# Reshaping an antibody interface against IL1511, swap by swap

The starting design is an antibody Fv that sits against a loop of UPF0434 protein IL1511 from Idiomarina loihiensis. Every structure and binding outcome here is computed, not measured.

Target: MAIDKTTLAILACPKCKGKLTYYADKDELVCRGERLAYPIDENIPVLIADKARELSSEELEKVPS

Starting design: VH: QVQLVESGGGVVQPGRSLRLSCAASGFTISDHSMHWVRQAPGKGLEWVAVIFAKHGFTYSVDSVKGRFTISRDNSKNTLFLQMNSLRAEDTAVYYCAKRLFSPGGYYGLDVWGQGTTVTVSS VL: QSVLTQPPSVSAAPGQKVTISCSGSSSDPVLLGVSWYQQLPGTAPKLLIYDNDKRLSGIPDRFSGSKSGTSTTLGITGLQTGDEADYYCGTLELLSLQYVFGGGTKLTVL

This is the structural model for those sequences.
């Protein structure tokens, strides 16, 4: 992910305002609270809730903290 | 040589439709976010729409939502703007533009076509 | 959509320096870096600067960008009559994924 740590720290889940975690395996930003993964396209996060995919509990356990 | 060439502009009456095309050469259109930008006579630049590279998500300026659709045909390396329910305020030169290749995540429009003119009048 | 504010016009003599400011409205909390575009009369816009201060390859170093706080500035030194054009700032709004241009600045070289 090319977006720097300072920009990532300002970003928040559009639904709950919670912290987003970078999931490198899928190149996504994950809101653990909502169990949503937001896509990243050409290094731009798509923070739109209807574009996010839902994570199962099993997949969420694989997302680094 | 990287190039964008717009076509499909013309004079139409309000309420009619036009489809603009933007043929790309020298790069693969689906590798980059692609944009439409318009400029009314004597006015500044107004961004119209984007289609993102990887996922193909689209977004547009509020004044055209529900009326304009950006799309692409990757096999023809061509971007489109379908413009329905045209209004007088849509009169402008329409440019297509490519997002700067940016492994660093930067955003800018580095390649532009020469534009195609749309005139909406009764 | 957020507003990027530019002065409507600036002017200076050949050989002099000019700056053009671009400031965002408070209604958009997250903007990416600012790009600067030159539009010569009757032509398509041309990218000069991206990410506030990065010059596109082939652009002369007398064009520069800088950022201070919420304001971004295009600087042009050694003004030439061929620099007479409209200049636009632009940026991507991360929360809406919409691109936005400033209103433009007409540069006159006297």
């Amino acid at each position: 992910m090319a977006i720097d740590k300072t920009t990532l720290a300002i970003l928040a889940c559009p639904k709950c305002k919670g912290k987003l975690t970078y999931y490198a395996d899928k190149d996504e930003l994950v809101c653990r609270g909502e169990r949503l993964a937001y896509p990243i396209d050409e290094n731009i996060p798509v923070l739109i809730a209807d574009k996010a995919r839902e994570l199962s509990s099993e997949e969420l356990e694989k997302v680094p903290s | 040589q990287v190039q964008l060439v717009e076509s499909g502009g013309g004079v139409v009456q309000p309420g009619r439709s036009l489809r603009l095309s933007c043929a790309a050469s020298g790069f693969t259109i689906s590798d980059h976010s692609m944009h439409w930008v318009r400029q009314a006579p004597g006015k500044g630049l107004e961004w119209v729409a984007v289609i993102f590279a990887k996922h193909g998500f689209t977004y547009s300026v509020d004044s055209v939502k529900g009326r304009f659709t950006i799309s692409r045909d990757n096999s023809k390396n061509t971007l489109f703007l379908q413009m329905n329910s045209l209004r007088a305020e849509d009169t402008a030169v329409y440019y297509c533009a490519k997002r700067l290749f940016s492994p660093g995540g930067y955003y800018g429009l580095d390649v532009w076509g020469q534009g195609t003119t749309v005139t909406v009048s009764s | 959509q957020s507003v990027l504010t530019q002065p409507p016009s600036v002017s200076a003599a050949p050989g002099q320096k000019v700056t053009i400011s671009c400031s965002g409205s408070s209604s958009d909390p997250v903007l990416l870096g600012v790009s600067w575009y030159q539009q010569l009369p009757g032509t398509a816009p041309k990218l000069l600067i991206y990410d506030n201060d990065k010059r596109l390859s082939g652009i002369p170093d007398r064009f520069s960008g800088s950022k201070s706080g919420t304001s971004t500035t295009l600087g042009i030194t050694g003004l030439q009559t061929g620099d007479e054009a409209d200049y636009y700032c632009g940026t991507l709004e991360l929360l809406s994924l919409q691109y936005v241009f400033g209103g433009g600045t007409k540069l006159t070289v006297l």

H: and L: mark the binder's heavy and light chains, and unprefixed residues belong to the target. Numbering is sequential along each chain and follows no antibody scheme.

The heavy-chain loops hydrogen-bond to the polar stretch D41, E42 and N43, with H:R99 forming a salt bridge to E42. Aromatic side chains and leucines cover the hydrophobic stretch that follows, at I44, P45, V46 and I48. Each round is compared with the parent sequence, the best design so far.

## Round 1: H:F52L, H:A53S, H:S102T and L:L32I

What do four fairly conservative swaps do together?

Result: The design comes out about level in the prediction, so the parent sequence stays. The new hydroxyl of H:S53 bonds to D41, but the smaller H:L52 loses I44, and H:T102 and H:P103 lack the earlier backbone bonds to N43. Gains and losses may cancel.

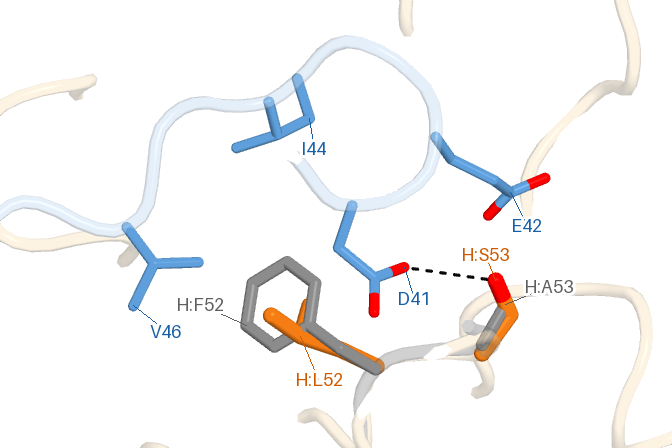
H:A53S and H:F52L beside D41, E42 and I44, with old side chains gray, new ones orange and target residues blue. Here and below, any dashes link polar atoms that lie close in one sampled model; the description keeps to bonds found in a majority of the models.

## Round 2: H:Y106N

Does it matter if this CDR-H3 tyrosine becomes a small amide?

Result: By the model, binding is about as likely as before, and the swap is not kept. Neither residue holds a lasting contact with the target, which probably explains the tolerance.

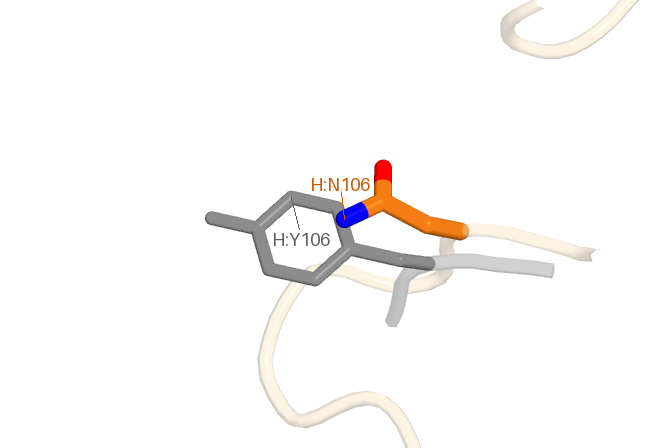
H:Y106N, with no target residue near enough to draw.

## Round 3: H:Y107F and L:L97M

What follows from removing a hydroxyl and replacing a leucine with flexible methionine?

Result: The pair comes out behind in the prediction and is dropped. H:F107 still rests against I44, while L:M97 shifts from the leucine's partner, V46, to I44. H:Y59 loses I48, and H:A53 loses its backbone bond to D41. Thinner coverage of the loop may be the cost, though neither swap is isolated.

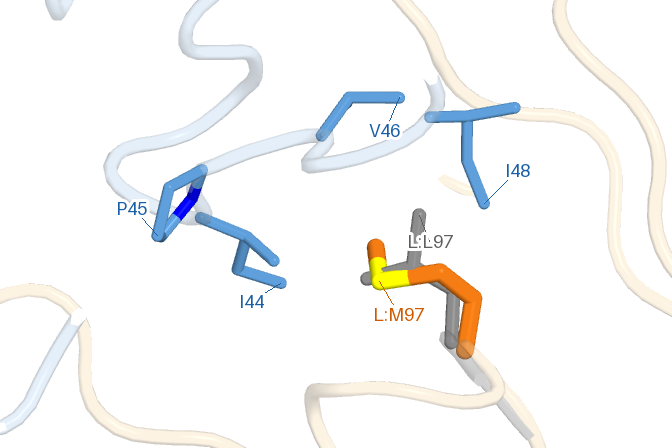
L:L97M near I44, P45, V46 and I48.

## Round 4: H:F52R and H:G56N

How does CDR-H2 fare with arginine and asparagine near the acidic D41?

Result: This design is less likely to bind, by the model, and the parent sequence stands. H:R52 bonds to the D41 backbone and still touches I44, while H:N56 finds no partner. H:A53 and H:H55 lose hydrogen bonds to D41, suggesting that the swaps disturb an existing polar fit.

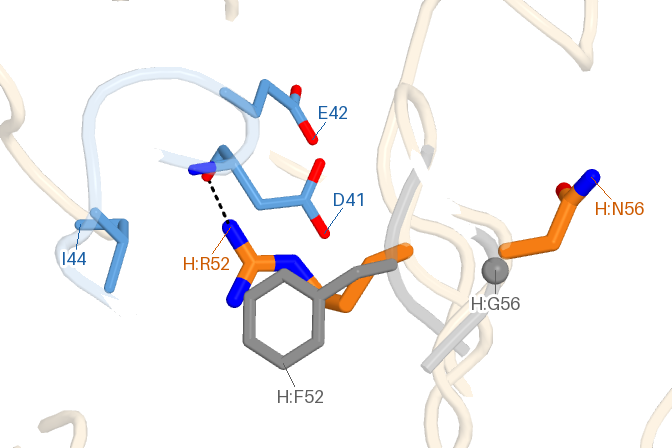
H:F52R and H:G56N with D41, E42 and I44.

## Round 5: H:S33K

What happens when the serine bonded to E42 becomes lysine?

Result: The prediction is essentially unchanged, so serine stays. Lysine forms salt bridges with D41 and E42 and reaches I44, but H:A53, H:K54 and H:H55 all lose their backbone bonds to D41. The charge pairing seems only to replace what it displaces.

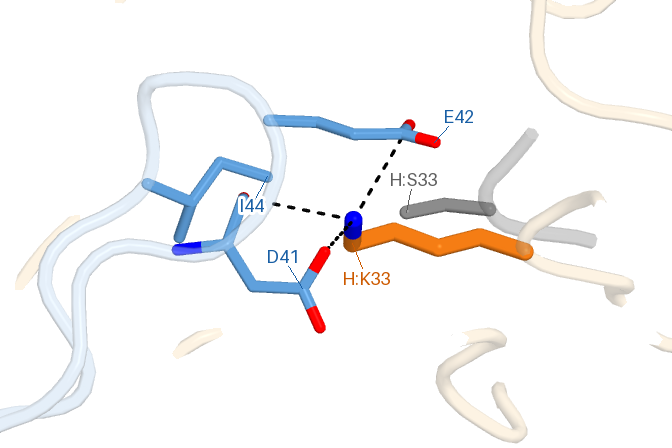
H:S33K beside D41, E42 and I44.

## Round 6: H:G105I

What does a branched hydrophobic side chain do in place of this CDR-H3 glycine?

Result: It comes out ahead in the prediction, and H:G105I joins the parent sequence. Glycine only grazes N43 and I44, whereas isoleucine settles against T7 in a target helix. Its neighbor H:G104 also gains a backbone bond to N43. The likely benefit is a wider footprint that leaves the existing contacts intact.

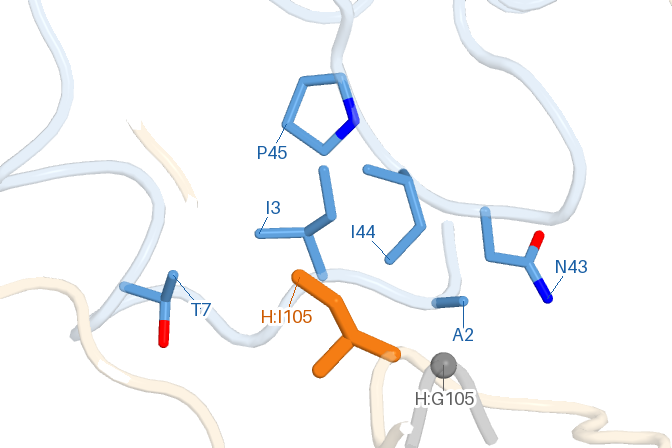
H:G105I among I3, T7, N43 and I44.

## Round 7: H:Y107F and L:L32I

How do these two small changes behave as a pair?

Result: The design falls far behind in the prediction and is discarded. H:F107 loses the tyrosine's hold on I44, and the faint contact at L:32 moves from I44 to T7 and I10. H:F57 also leaves P39 and V46. H:Y107F is shared with round 3, so the hydroxyl may help position the ring, but that swap is not tested alone.

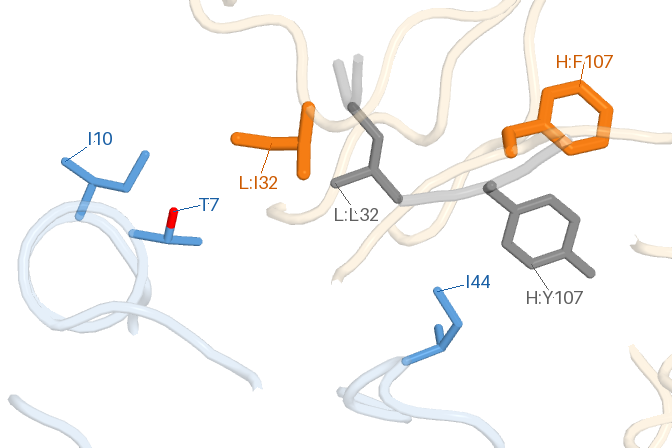
L:L32I and H:Y107F with T7, I10 and I44.

## Round 8: H:F52R, H:G56Y, H:Y59M and L:P29F

How does arginine at H:52 do in different company?

Result: Binding is less likely, by the model, so nothing carries forward. H:R52 now forms a salt bridge with D41, yet H:H55 loses its hydrogen bonds to that residue. H:M59 keeps the I48 contact, and neither new aromatic engages the target. As in round 4, arginine may compete with its neighbors for D41.

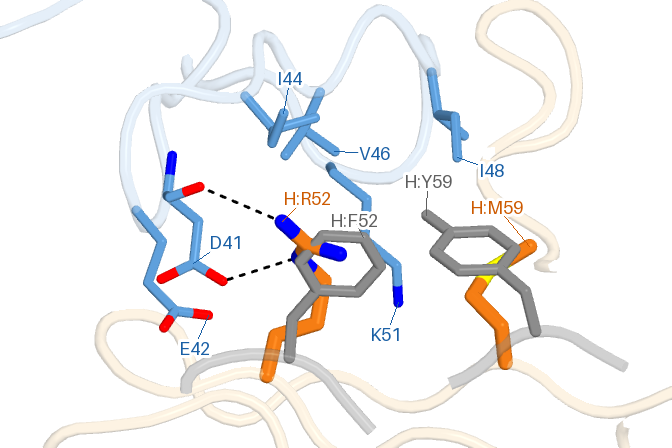
H:F52R and H:Y59M near D41, I44 and I48.

## Round 9: H:H32K, H:K54N, H:Y59Q and L:L97D

What comes of moving charges and making two packing residues more polar?

Result: The prediction is roughly a tie, and the parent sequence is retained. H:K32 gains a salt bridge to E42, and H:N54 keeps the backbone bond to D41. L:D97 trades V46 packing for a bond to the L47 backbone. H:Q59 lets go of I48, but H:F57 picks it up, so the changes plausibly offset one another.

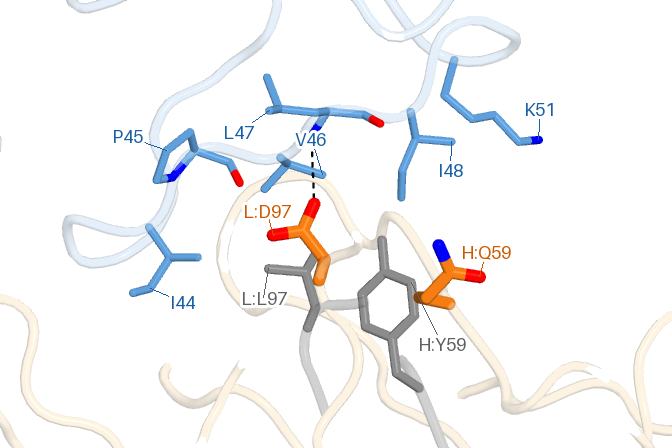
L:L97D and H:Y59Q beside V46, L47 and I48.

## Round 10: H:F57I and L:P29Y

What if CDR-H2 loses an aromatic ring while CDR-L1 gains one?

Result: The design is more likely to bind, by the model, and both swaps enter the parent sequence. H:I57 meets the same P39, V46 and K51 as phenylalanine, and L:Y29, like proline, stays off the target. Elsewhere, H:F52 moves from I44 to V46, L:L94 gains L11 and L:L97 gains I48. The interface may settle better, but the swapped residues' own contacts do not explain the gain.

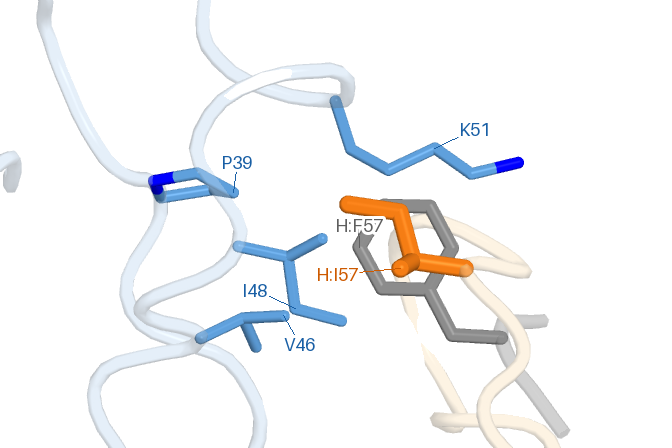
H:F57I with P39, V46 and K51.

## Round 11: H:H32Y, H:I57F, H:F101P and L:Y29G

What happens when phenylalanine returns to H:57 alongside three peripheral swaps?

Result: This set comes out behind in the prediction and is set aside. H:F57 keeps the isoleucine's partners, H:Y32 only brushes E42 as histidine does, and the other two sites stay clear of the target. H:F52 slips back from V46 to I44 and L:L94 loses L11, a partial reversal of round 10 that may account for the decline.

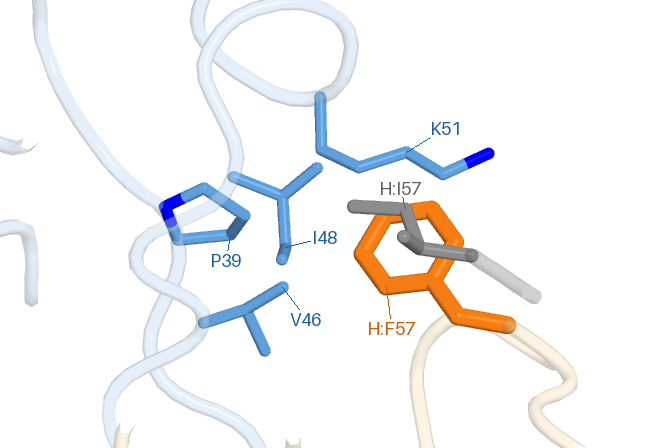
H:I57F beside P39, V46 and K51.

## Round 12: H:I57F, H:P103T, L:Y29G and L:L32I

How do H:I57F and L:Y29G fare with other partners?

Result: The model again makes binding less likely, and the parent sequence holds. H:T103 lacks the proline's backbone bond to N43, H:G104 loses its bond there too, and H:F52 again leaves V46. Rounds 10 to 12 together support keeping H:I57 with L:Y29, without separating their contributions.

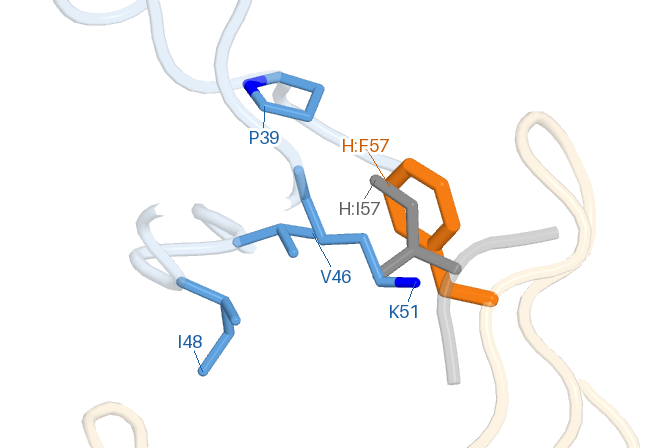
H:I57F among P39, V46, I48 and K51.

## Round 13: L:L32I, L:L94Y, L:L97M and L:Y99F

What does reshaping the light chain's hydrophobic surface do?

Result: It comes out slightly ahead in the prediction, and all four swaps are carried forward. L:Y94 keeps the leucine's contacts with L11 and P45 and adds I44 and L47. L:M97 covers V46, L47 and I48, as leucine does by this stage. L:I32 only skims T7 and I10, and L:F99 stays out of contact. The broad ring at L:94 is a plausible, unproven source of the small gain.

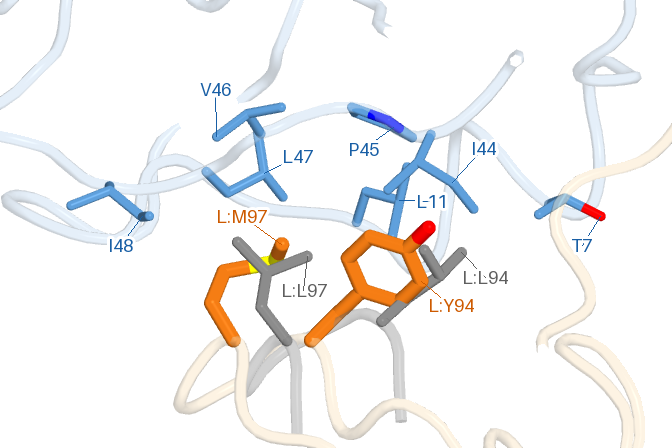
L:L97M and L:L94Y near L11, I44, P45, V46, L47 and I48.

## Round 14: H:S33Y and H:F52L

What if H:33 grows while H:52 shrinks?

Result: By the model, this design is far less likely to bind, and it is rejected. H:Y33 spreads over D41, E42 and I44 but lacks the serine's side-chain bond to E42. H:L52 and H:I57 lose V46, and H:T58 loses its backbone bond to K51. Leucine at H:52 and a long lysine at H:33 each appear in level rounds, so the rigid ring or the combination may be responsible.

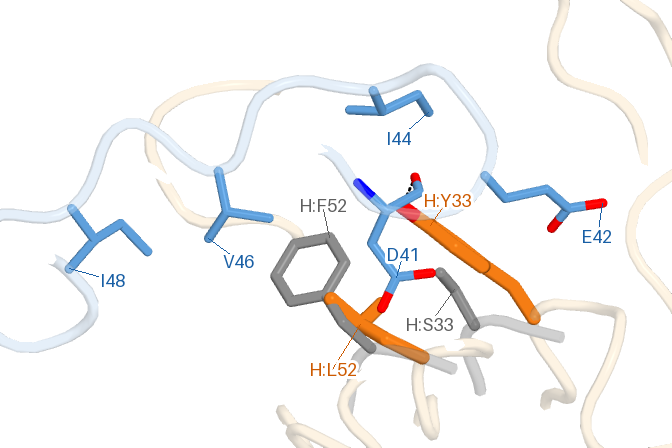
H:S33Y and H:F52L with D41, E42, I44 and V46.

## Round 15: L:L92E

How does a negative charge do beside I44?

Result: This single swap lands far behind in the prediction, so leucine stays. Both side chains touch I44 only lightly, but with glutamate H:I105 loses I3 and T7, and H:S102 loses its backbone bond to N43. A carboxylate is costly to shield from water, and placing one by this hydrophobic patch may displace CDR-H3.

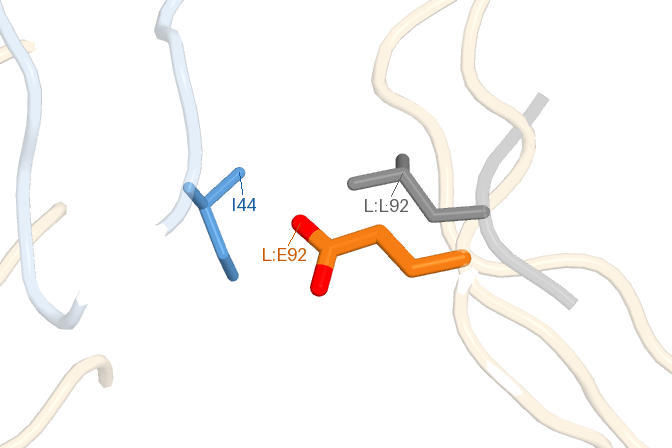
L:L92E next to I44.

## The final design

The best design is the one from round 13, which comes out far ahead of the start, with a confidently predicted interface. It carries H:F57I, H:G105I, L:P29Y, L:L32I, L:L94Y, L:L97M and L:Y99F.

Final design: VH: QVQLVESGGGVVQPGRSLRLSCAASGFTISDHSMHWVRQAPGKGLEWVAVIFAKHGITYSVDSVKGRFTISRDNSKNTLFLQMNSLRAEDTAVYYCAKRLFSPGIYYGLDVWGQGTTVTVSS VL: QSVLTQPPSVSAAPGQKVTISCSGSSSDYVLIGVSWYQQLPGTAPKLLIYDNDKRLSGIPDRFSGSKSGTSTTLGITGLQTGDEADYYCGTLEYLSMQFVFGGGTKLTVL

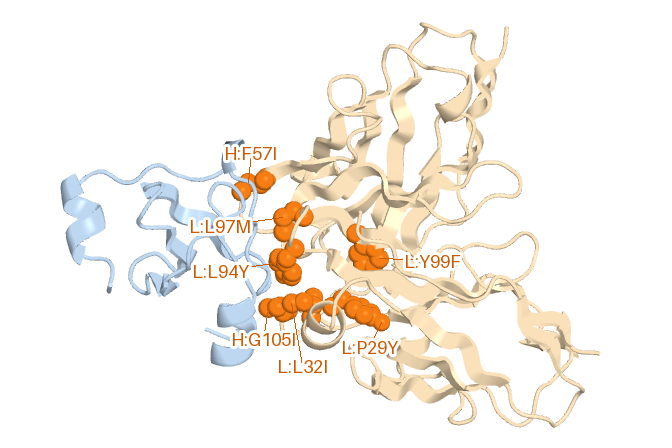
The whole final complex, with the target pale blue, the binder pale orange and side chains that differ from the start as orange spheres.

## What this target wants from a binder

At D41, E42 and N43, the predictions favor a close hydrogen-bond fit. Small H:S33 and charged H:R99 hold E42, H:A53 through H:H55 hold D41 largely by backbone bonds, and H:S102 bonds to N43. Designs with extra salt bridges here show no predicted gain.

Around that core, they favor broad hydrophobic coverage: aromatic H:F52 and branched H:I57 at V46, H:Y107 at I44, H:Y59 at I48, and large uncharged L:Y94 and L:M97 along I44 to I48. The clearest single gain is H:I105, which extends the interface to T7 and, in the final design, I3. L:Y29 is worth keeping with H:I57, though its role is unclear.

The predictions argue most directly against glutamate at L:92. Arginine at H:52, phenylalanine at H:107 and tyrosine at H:33 also look best avoided, although each is tested only alongside other swaps.